Student: One target histidine lies against three aromatic side chains of this nanobody. The target is a 2Fe-2S ferredoxin-type domain-containing protein from Bacillaceae: MAHVIFIGENDRTYTIHIKEGHTILRAARQGHVPLRHKCGGRASCTTCKVNIADQSQISEPNHKEHYKLGDANISSGMRLSCQTKVYGHVTAHIPQDPYRARINALLKQQQEDH

The nanobody starts as: QVQLVESGGGLVQAGGSLRLSCAASGRTSSISSMAWFRQAPGKEREFVAAVYSNGVIYYADSVKGRFTISRDNAKNTVFLQMNSLKPEDTAVYYCAALVFYRSGRGYRARSYWGQGTQVTVSS

Co-folded model of the target and the binder:
Amino acid sequence: MAHVIFIGENDRTYTIHIKEGHTILRAARQGHVPLRHKCGGRASCTTCKVNIADQSQISEPNHKEHYKLGDANISSGMRLSCQTKVYGHVTAHIPQDPYRARINALLKQQQEDH
Amino acid sequence: QVQLVESGGGLVQAGGSLRLSCAASGRTSSISSMAWFRQAPGKEREFVAAVYSNGVIYYADSVKGRFTISRDNAKNTVFLQMNSLKPEDTAVYYCAALVFYRSGRGYRARSYWGQGTQVTVSS
């Protein structure tokens, strides 16, 4: 049995148990974790990105991940959740939505100026 | 091959501070990210903080605002500044390094771990 701990925005932590060999995206869908996946897991987009610091219990980056993410993102620990299979305990960090990140940064700057 | 050595643990009173260090040696040019995990007695190892090679940093919610991870690129060293320590922070703290190798046209990933350093916070 494998499990995925998701750490998302707003201090939300999700712990999802799944069968070994299933993807991180499948875990997120099973647990209703808010993780974007515009292409439905076909690896035709990059919206299902996650950062993973300990990759010892997951599948190696595959060809689709290399093509879509590029060397820099892969080597920085980024994975496509739809392509990443889980075989043990893994912690996956859900990146902040770029649009929401910009809004939050503007609000924080406004607060600090006052 | 990468070796990691943690240091800076010890006994401290609640509210106090400690600074952990993790020095990497060996084939350090292939390290993509460094992270801290911790394990308290009877509990599973849990994530504490990570710094990725693209500069992105993540913290566990339980330590956010109190702990700061930083990296000295010149010395392949990562630090964990721990402030406002609580008895709940008592654990063995482990440094981890994520290393990627090119194999043909793909990548292979490997995680390396240090031996751990004990942090004990008394009330």

Tutor: That is target H93, beside binder F47, Y52 and Y58, numbering each chain sequentially rather than by an antibody scheme. Every structure and effect here comes from a computer's assessment of a modelled interface, not from measurement. Each variant is compared with the template, the best design so far.

Student: What happens with binder mutations G106T and S111G, both in CDR3?

Tutor: G106 has no regular partner, while S111 hydrogen-bonds to target D54 and the Q55 backbone. The variant ranks lower, with no reliable placement on the target. Losing the serine hydroxyl may matter, but so may stiffening the loop at 106.

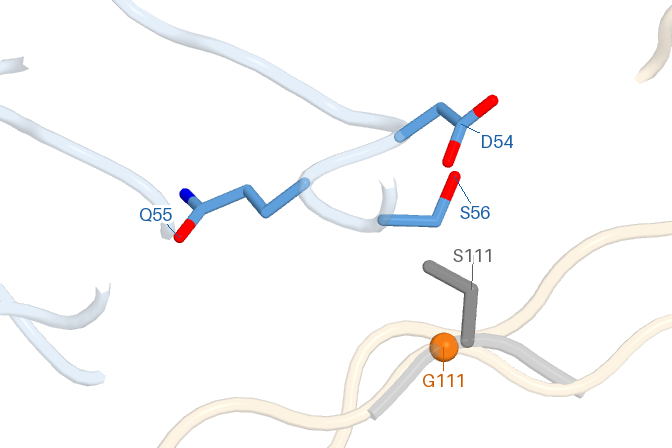
S111G near target D54, Q55 and S56, with the old side chain gray, the new orange and the target blue. These views use one predicted model apiece and draw its polar contacts as dashes; the text counts only contacts that most of the models share.

Student: And G106Y with S111H?

Tutor: These replace the same idle glycine and hydrogen-bonding serine. Again the variant ranks lower and its placement is uncertain. Either ring could be too bulky.

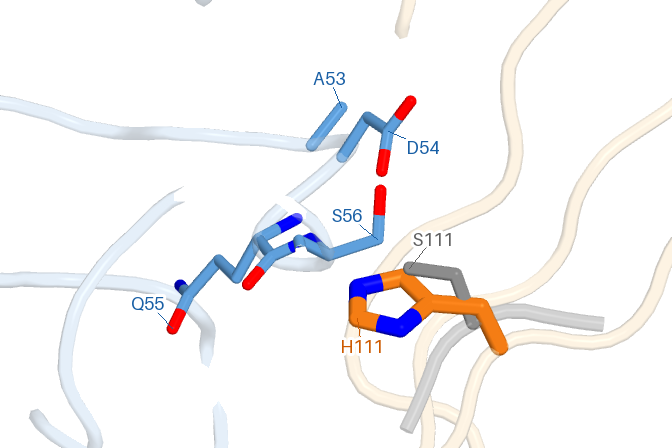
S111H beside target A53, D54, Q55 and S56.

Student: What about S32H in CDR1?

Tutor: S32 rests on target S75 and hydrogen-bonds to its backbone. Histidine ranks lower. It keeps the touch but loses the bond, suggesting that a short hydroxyl suits this spot.

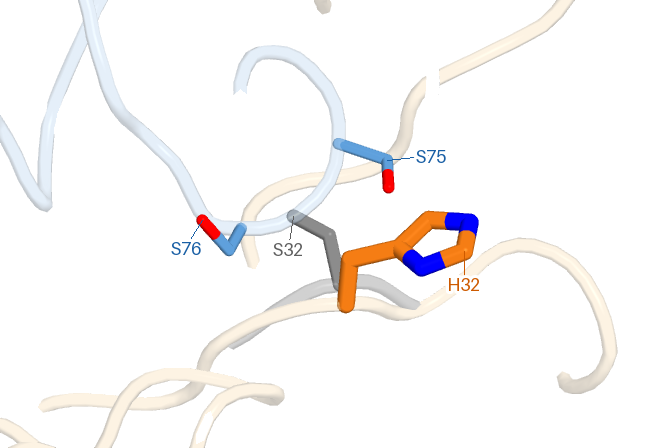
S32H with target S75 and S76.

Student: How does S33V with A109Y fare?

Tutor: S33 in CDR1 grazes target A53, and the backbone of A109 in CDR3 bonds to target E60. This pair ranks far lower, without a dependable binding geometry. Both side chains grow, so crowding at either is plausible.

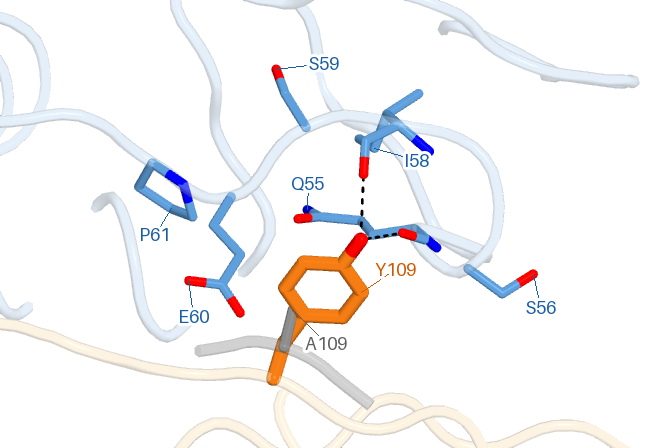
A109Y among target Q55, S56, I58, S59, E60 and P61.

Student: And S33A with R105D?

Tutor: S33 has just that glancing contact, and R105 in CDR3 has no lasting one. The variant ranks higher and becomes the template. A33 nestles against target A53, and binder Y52 gains a bond to the target's N51 backbone, though binder S32 stops packing against target S75. D105 remains unpartnered. A snug meeting of two alanines could explain the gain, but the charge reversal may contribute.

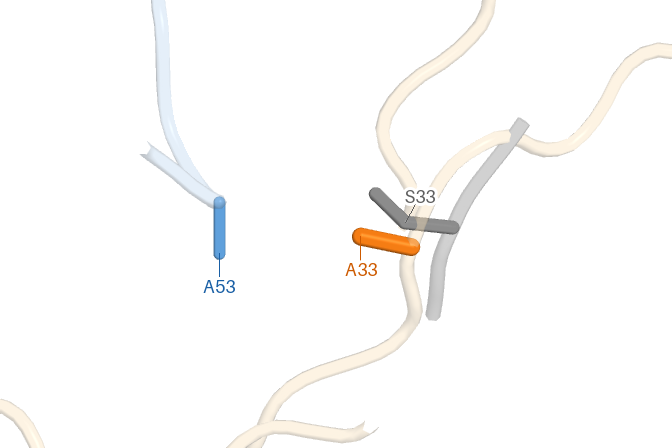
S33A next to target A53.

Student: What do Y52L and Y59D do in CDR2?

Tutor: Y52 bonds to target H93 and the backbone of N51, I52 and A53, and lies against all four plus G77. Y59 only brushes target I7 and D11. The ranking is far lower, and no convincing complex emerges. Leucine cannot make those bonds, though an aspartate near D11 might also hurt.

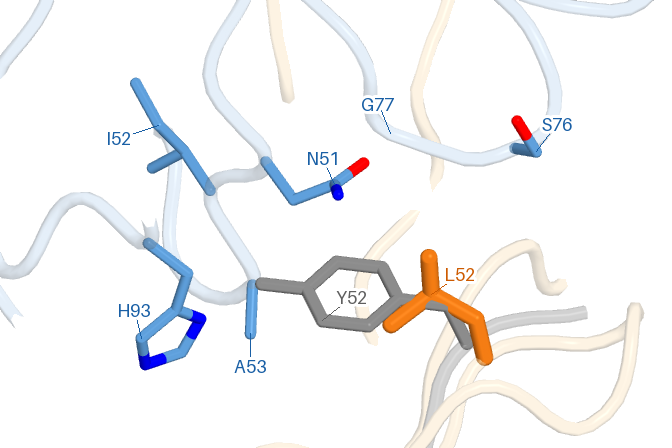
Y52L overlaid on the template's pose, with target N51, I52, A53, S76, G77 and H93.

Student: And Y52I alone?

Tutor: It removes the same network and ranks far lower too, leaving the placement unresolved. This isolates position 52: a greasy side chain apparently cannot replace the ring and hydroxyl.

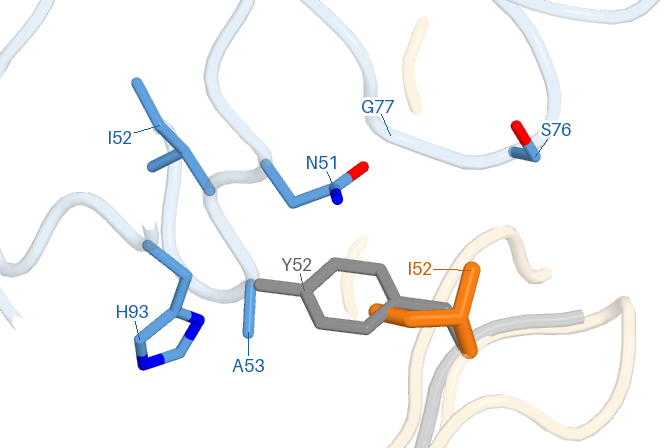
Y52I overlaid on the template's pose, near target N51, I52, A53, S76, G77 and H93.

Student: What about Y52G?

Tutor: All the tyrosine's side-chain contacts go. Glycine ranks far lower, with no trustworthy docking. Since it adds no bulk, the likely trouble is what is missing.

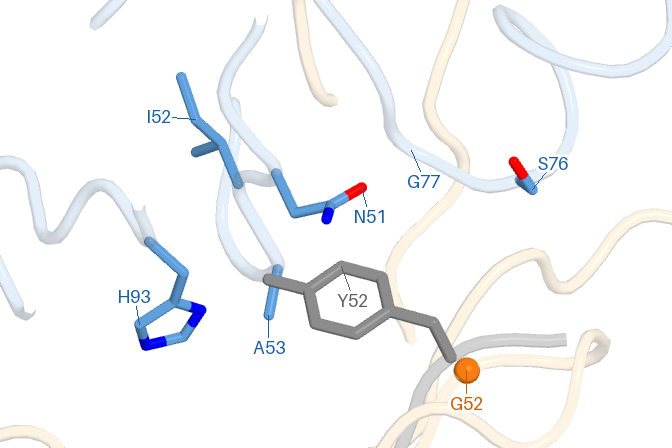
Y52G overlaid on the template's pose, facing target N51, I52, A53, S76, G77 and H93.

Student: How about Y58F with F100R?

Tutor: Y58 in CDR2 bonds to target N51 and leans on it and H93. F100 in CDR3 covers target Q55, P61, I74 and S75. Together the mutations rank lower. F58 touches H93 and I94 without the bond, R100 touches only S75, and binder Y107 loses target H66, D71 and I74. Placing a charge on a partly nonpolar patch may be the cost, though the missing hydroxyl could share the blame.

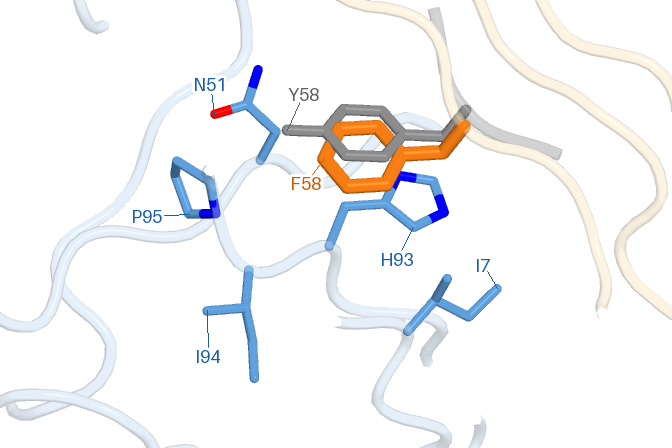
Y58F with target I7, N51, H93, I94 and P95.

Student: And A50N in CDR2?

Tutor: A50 lightly touches target A53 and H93. Asparagine ranks far lower and yields no credible arrangement. There is probably little room for a larger, polar group so close to binder Y52.

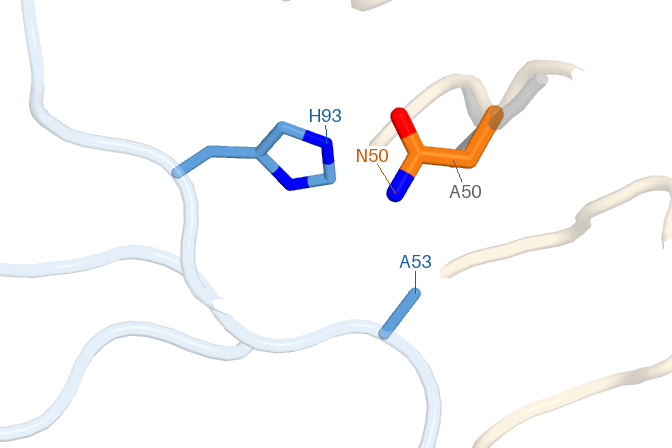
A50N near target A53 and H93.

Student: What comes of S53D with S111V?

Tutor: S53 in CDR2 skims target S75 and S76, and S111 holds target D54 and Q55. The result ranks far lower, its position on the target unclear. Valine cannot make the serine's side-chain bonds, and aspartate may be costly to bury. I cannot separate the two.

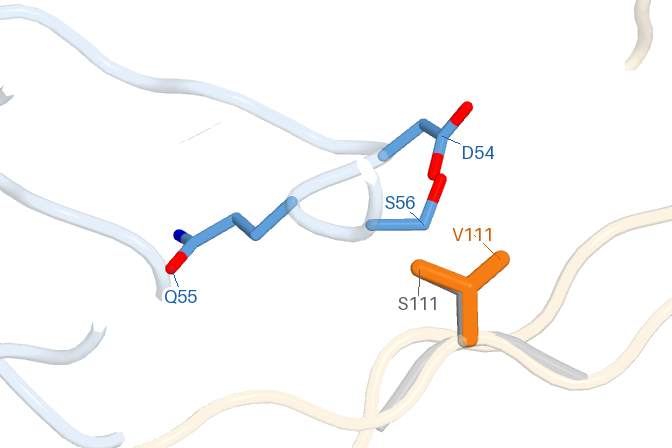
S111V overlaid on the template's pose, beside target D54, Q55 and S56.

Student: And Y52H?

Tutor: It replaces the tyrosine that reaches target H93 and the N51 to A53 backbone. Histidine also ranks far lower, with no settled placement. A polar ring seems insufficient, perhaps because it lacks tyrosine's reach.

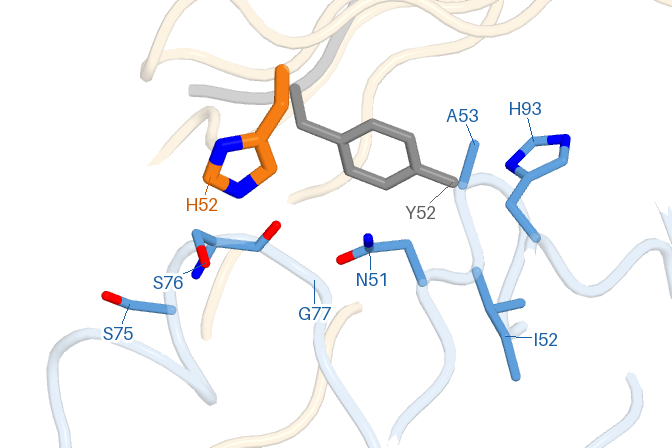
Y52H overlaid on the template's pose, with target N51, I52, A53, S75, S76, G77 and H93.

Student: What about S30G with S111N?

Tutor: S30 in CDR1 has no stable contact, and S111 bonds to target D54 and Q55. This variant ranks higher and is the new template. N111 bonds to the backbone of target A53 and Q55 while resting on D54. Binder F100 gains target G77, and binder Y52 loses its bond to target N51. An amide can both donate and accept hydrogen bonds, which may suit this loop, though G30, still without a partner, could help indirectly.

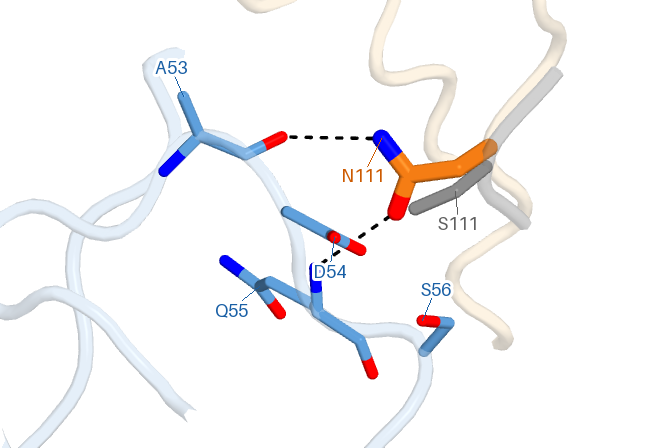
S111N with target A53, D54, Q55 and S56.

Student: And V56N in CDR2?

Tutor: V56 makes no consistent contact. The variant ranks about the same, so the template stays. N56 bonds to target N51, and the backbone of binder Y59 to target D11. These bonds may merely replace bonds to water.

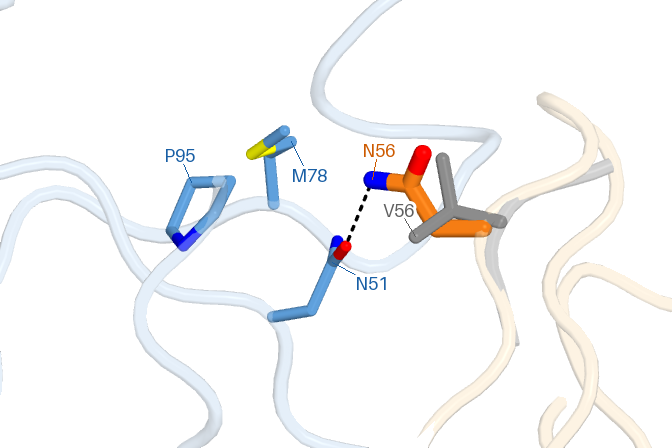
V56N near target N51, M78 and P95.

Student: How do F100H and R102D fare?

Tutor: F100 now covers target Q55, P61, I74 and G77, and R102 in CDR3 forms a salt bridge with target D71. The ranking hardly moves, and neither mutation is kept. H100 touches I74 and bonds to its backbone, D102 has no partner, and binder Y107 loses its D71 bond. Binder Y52 picks up target N51's backbone and G77. Gains may offset losses, but the salt bridge looks dispensable.

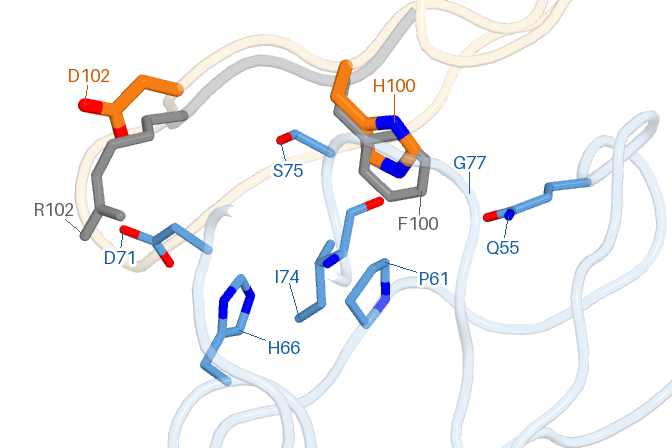
F100H and R102D with target Q55, P61, H66, D71, I74, S75 and G77.

Student: What about S53N with Y107S?

Tutor: S53 skims target S75 and S76. Y107 in CDR3 lies on target P61, H66, D71 and I74, bonding to D71. The variant ranks level with the template, which stands. N53 bonds to S76 and the S75 backbone, while S107 bonds to H66 and, backbone to backbone, to P61. New polar contacts may compensate for the lost ring.

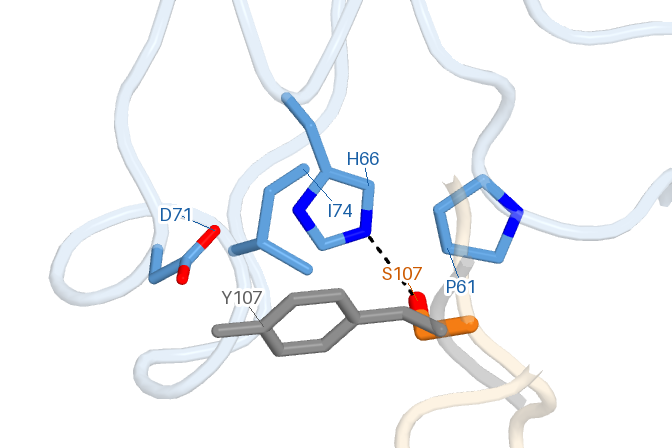
Y107S among target P61, H66, D71 and I74.

Student: And F100L?

Tutor: The phenylalanine spans target Q55, P61, I74 and G77. Leucine ranks higher and joins the template. It sits on I74 and S75, binder Y52 regains its bond to target N51, and binder Y107 no longer packs against target D71. A smaller nonpolar side chain may let the neighbors settle better, although the contacts alone do not explain the gain.

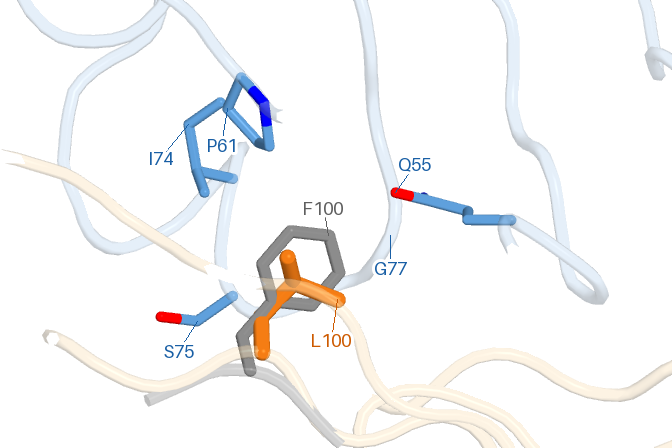
F100L with target Q55, P61, I74, S75 and G77.

Student: What does Y58N do?

Tutor: Y58 bonds to target N51 and lies against it and H93. Asparagine ranks about equally and is not adopted. It touches and bonds to H93, while binder Y52 loses its H93 packing and its bonds to target N51 and I52. The new bond may balance those losses, so a ring seems optional at 58.

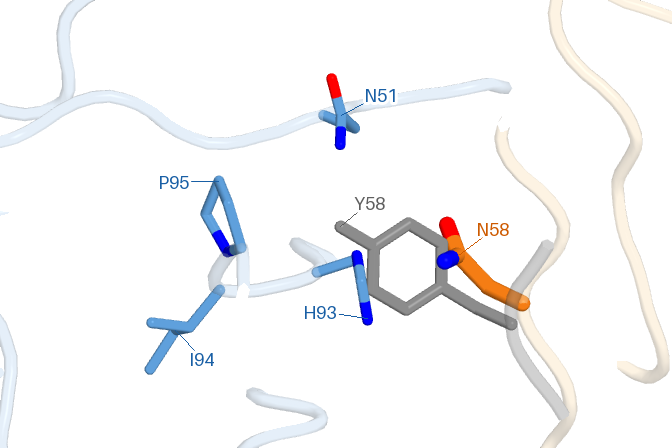
Y58N beside target N51, H93, I94 and P95.

Student: Which design comes out best?

Tutor: The one carrying S30G, S33A, F100L, R105D and S111N. It ranks far higher than the start, with a confidently predicted interface: QVQLVESGGGLVQAGGSLRLSCAASGRTSGISAMAWFRQAPGKEREFVAAVYSNGVIYYADSVKGRFTISRDNAKNTVFLQMNSLKPEDTAVYYCAALVLYRSGDGYRARNYWGQGTQVTVSS

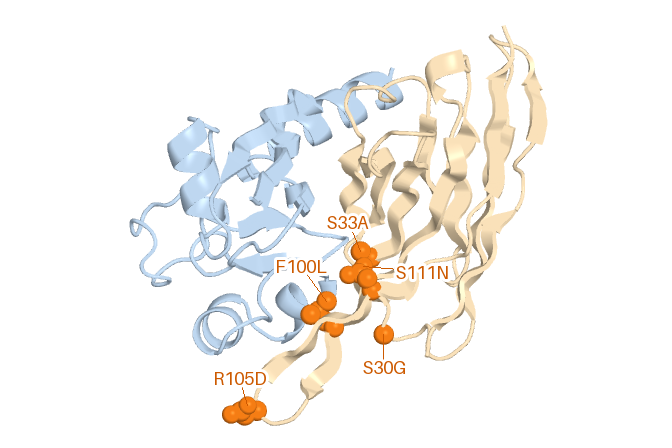
The final complex, with the target pale blue, the binder pale orange and side chains that differ from the start as orange spheres.

Student: So what does this target want from a binder?

Tutor: Above all, the predictions favor tyrosine at binder 52, engaging target H93 and the N51 to A53 backbone. They favor small residues around it, alanine at 50 and serine at 32, and leucine at 100 against target I74 and S75. Alanine at 33 and asparagine at 111 appear to suit the target's A53 to Q55 loop, though each arrives with a second mutation. Binder F37 and W113 on target D54, and F47 on target I7, T91 and H93, also support the interface but are never varied. Positions 56, 58, 102 and 107 look more tolerant.

The predictions argue against replacing Y52, or enlarging 32 or 50. Less certainly, since the evidence comes from pairs, they disfavor arginine at 100, bulk at 33 or 109, and glycine, histidine or valine at 111.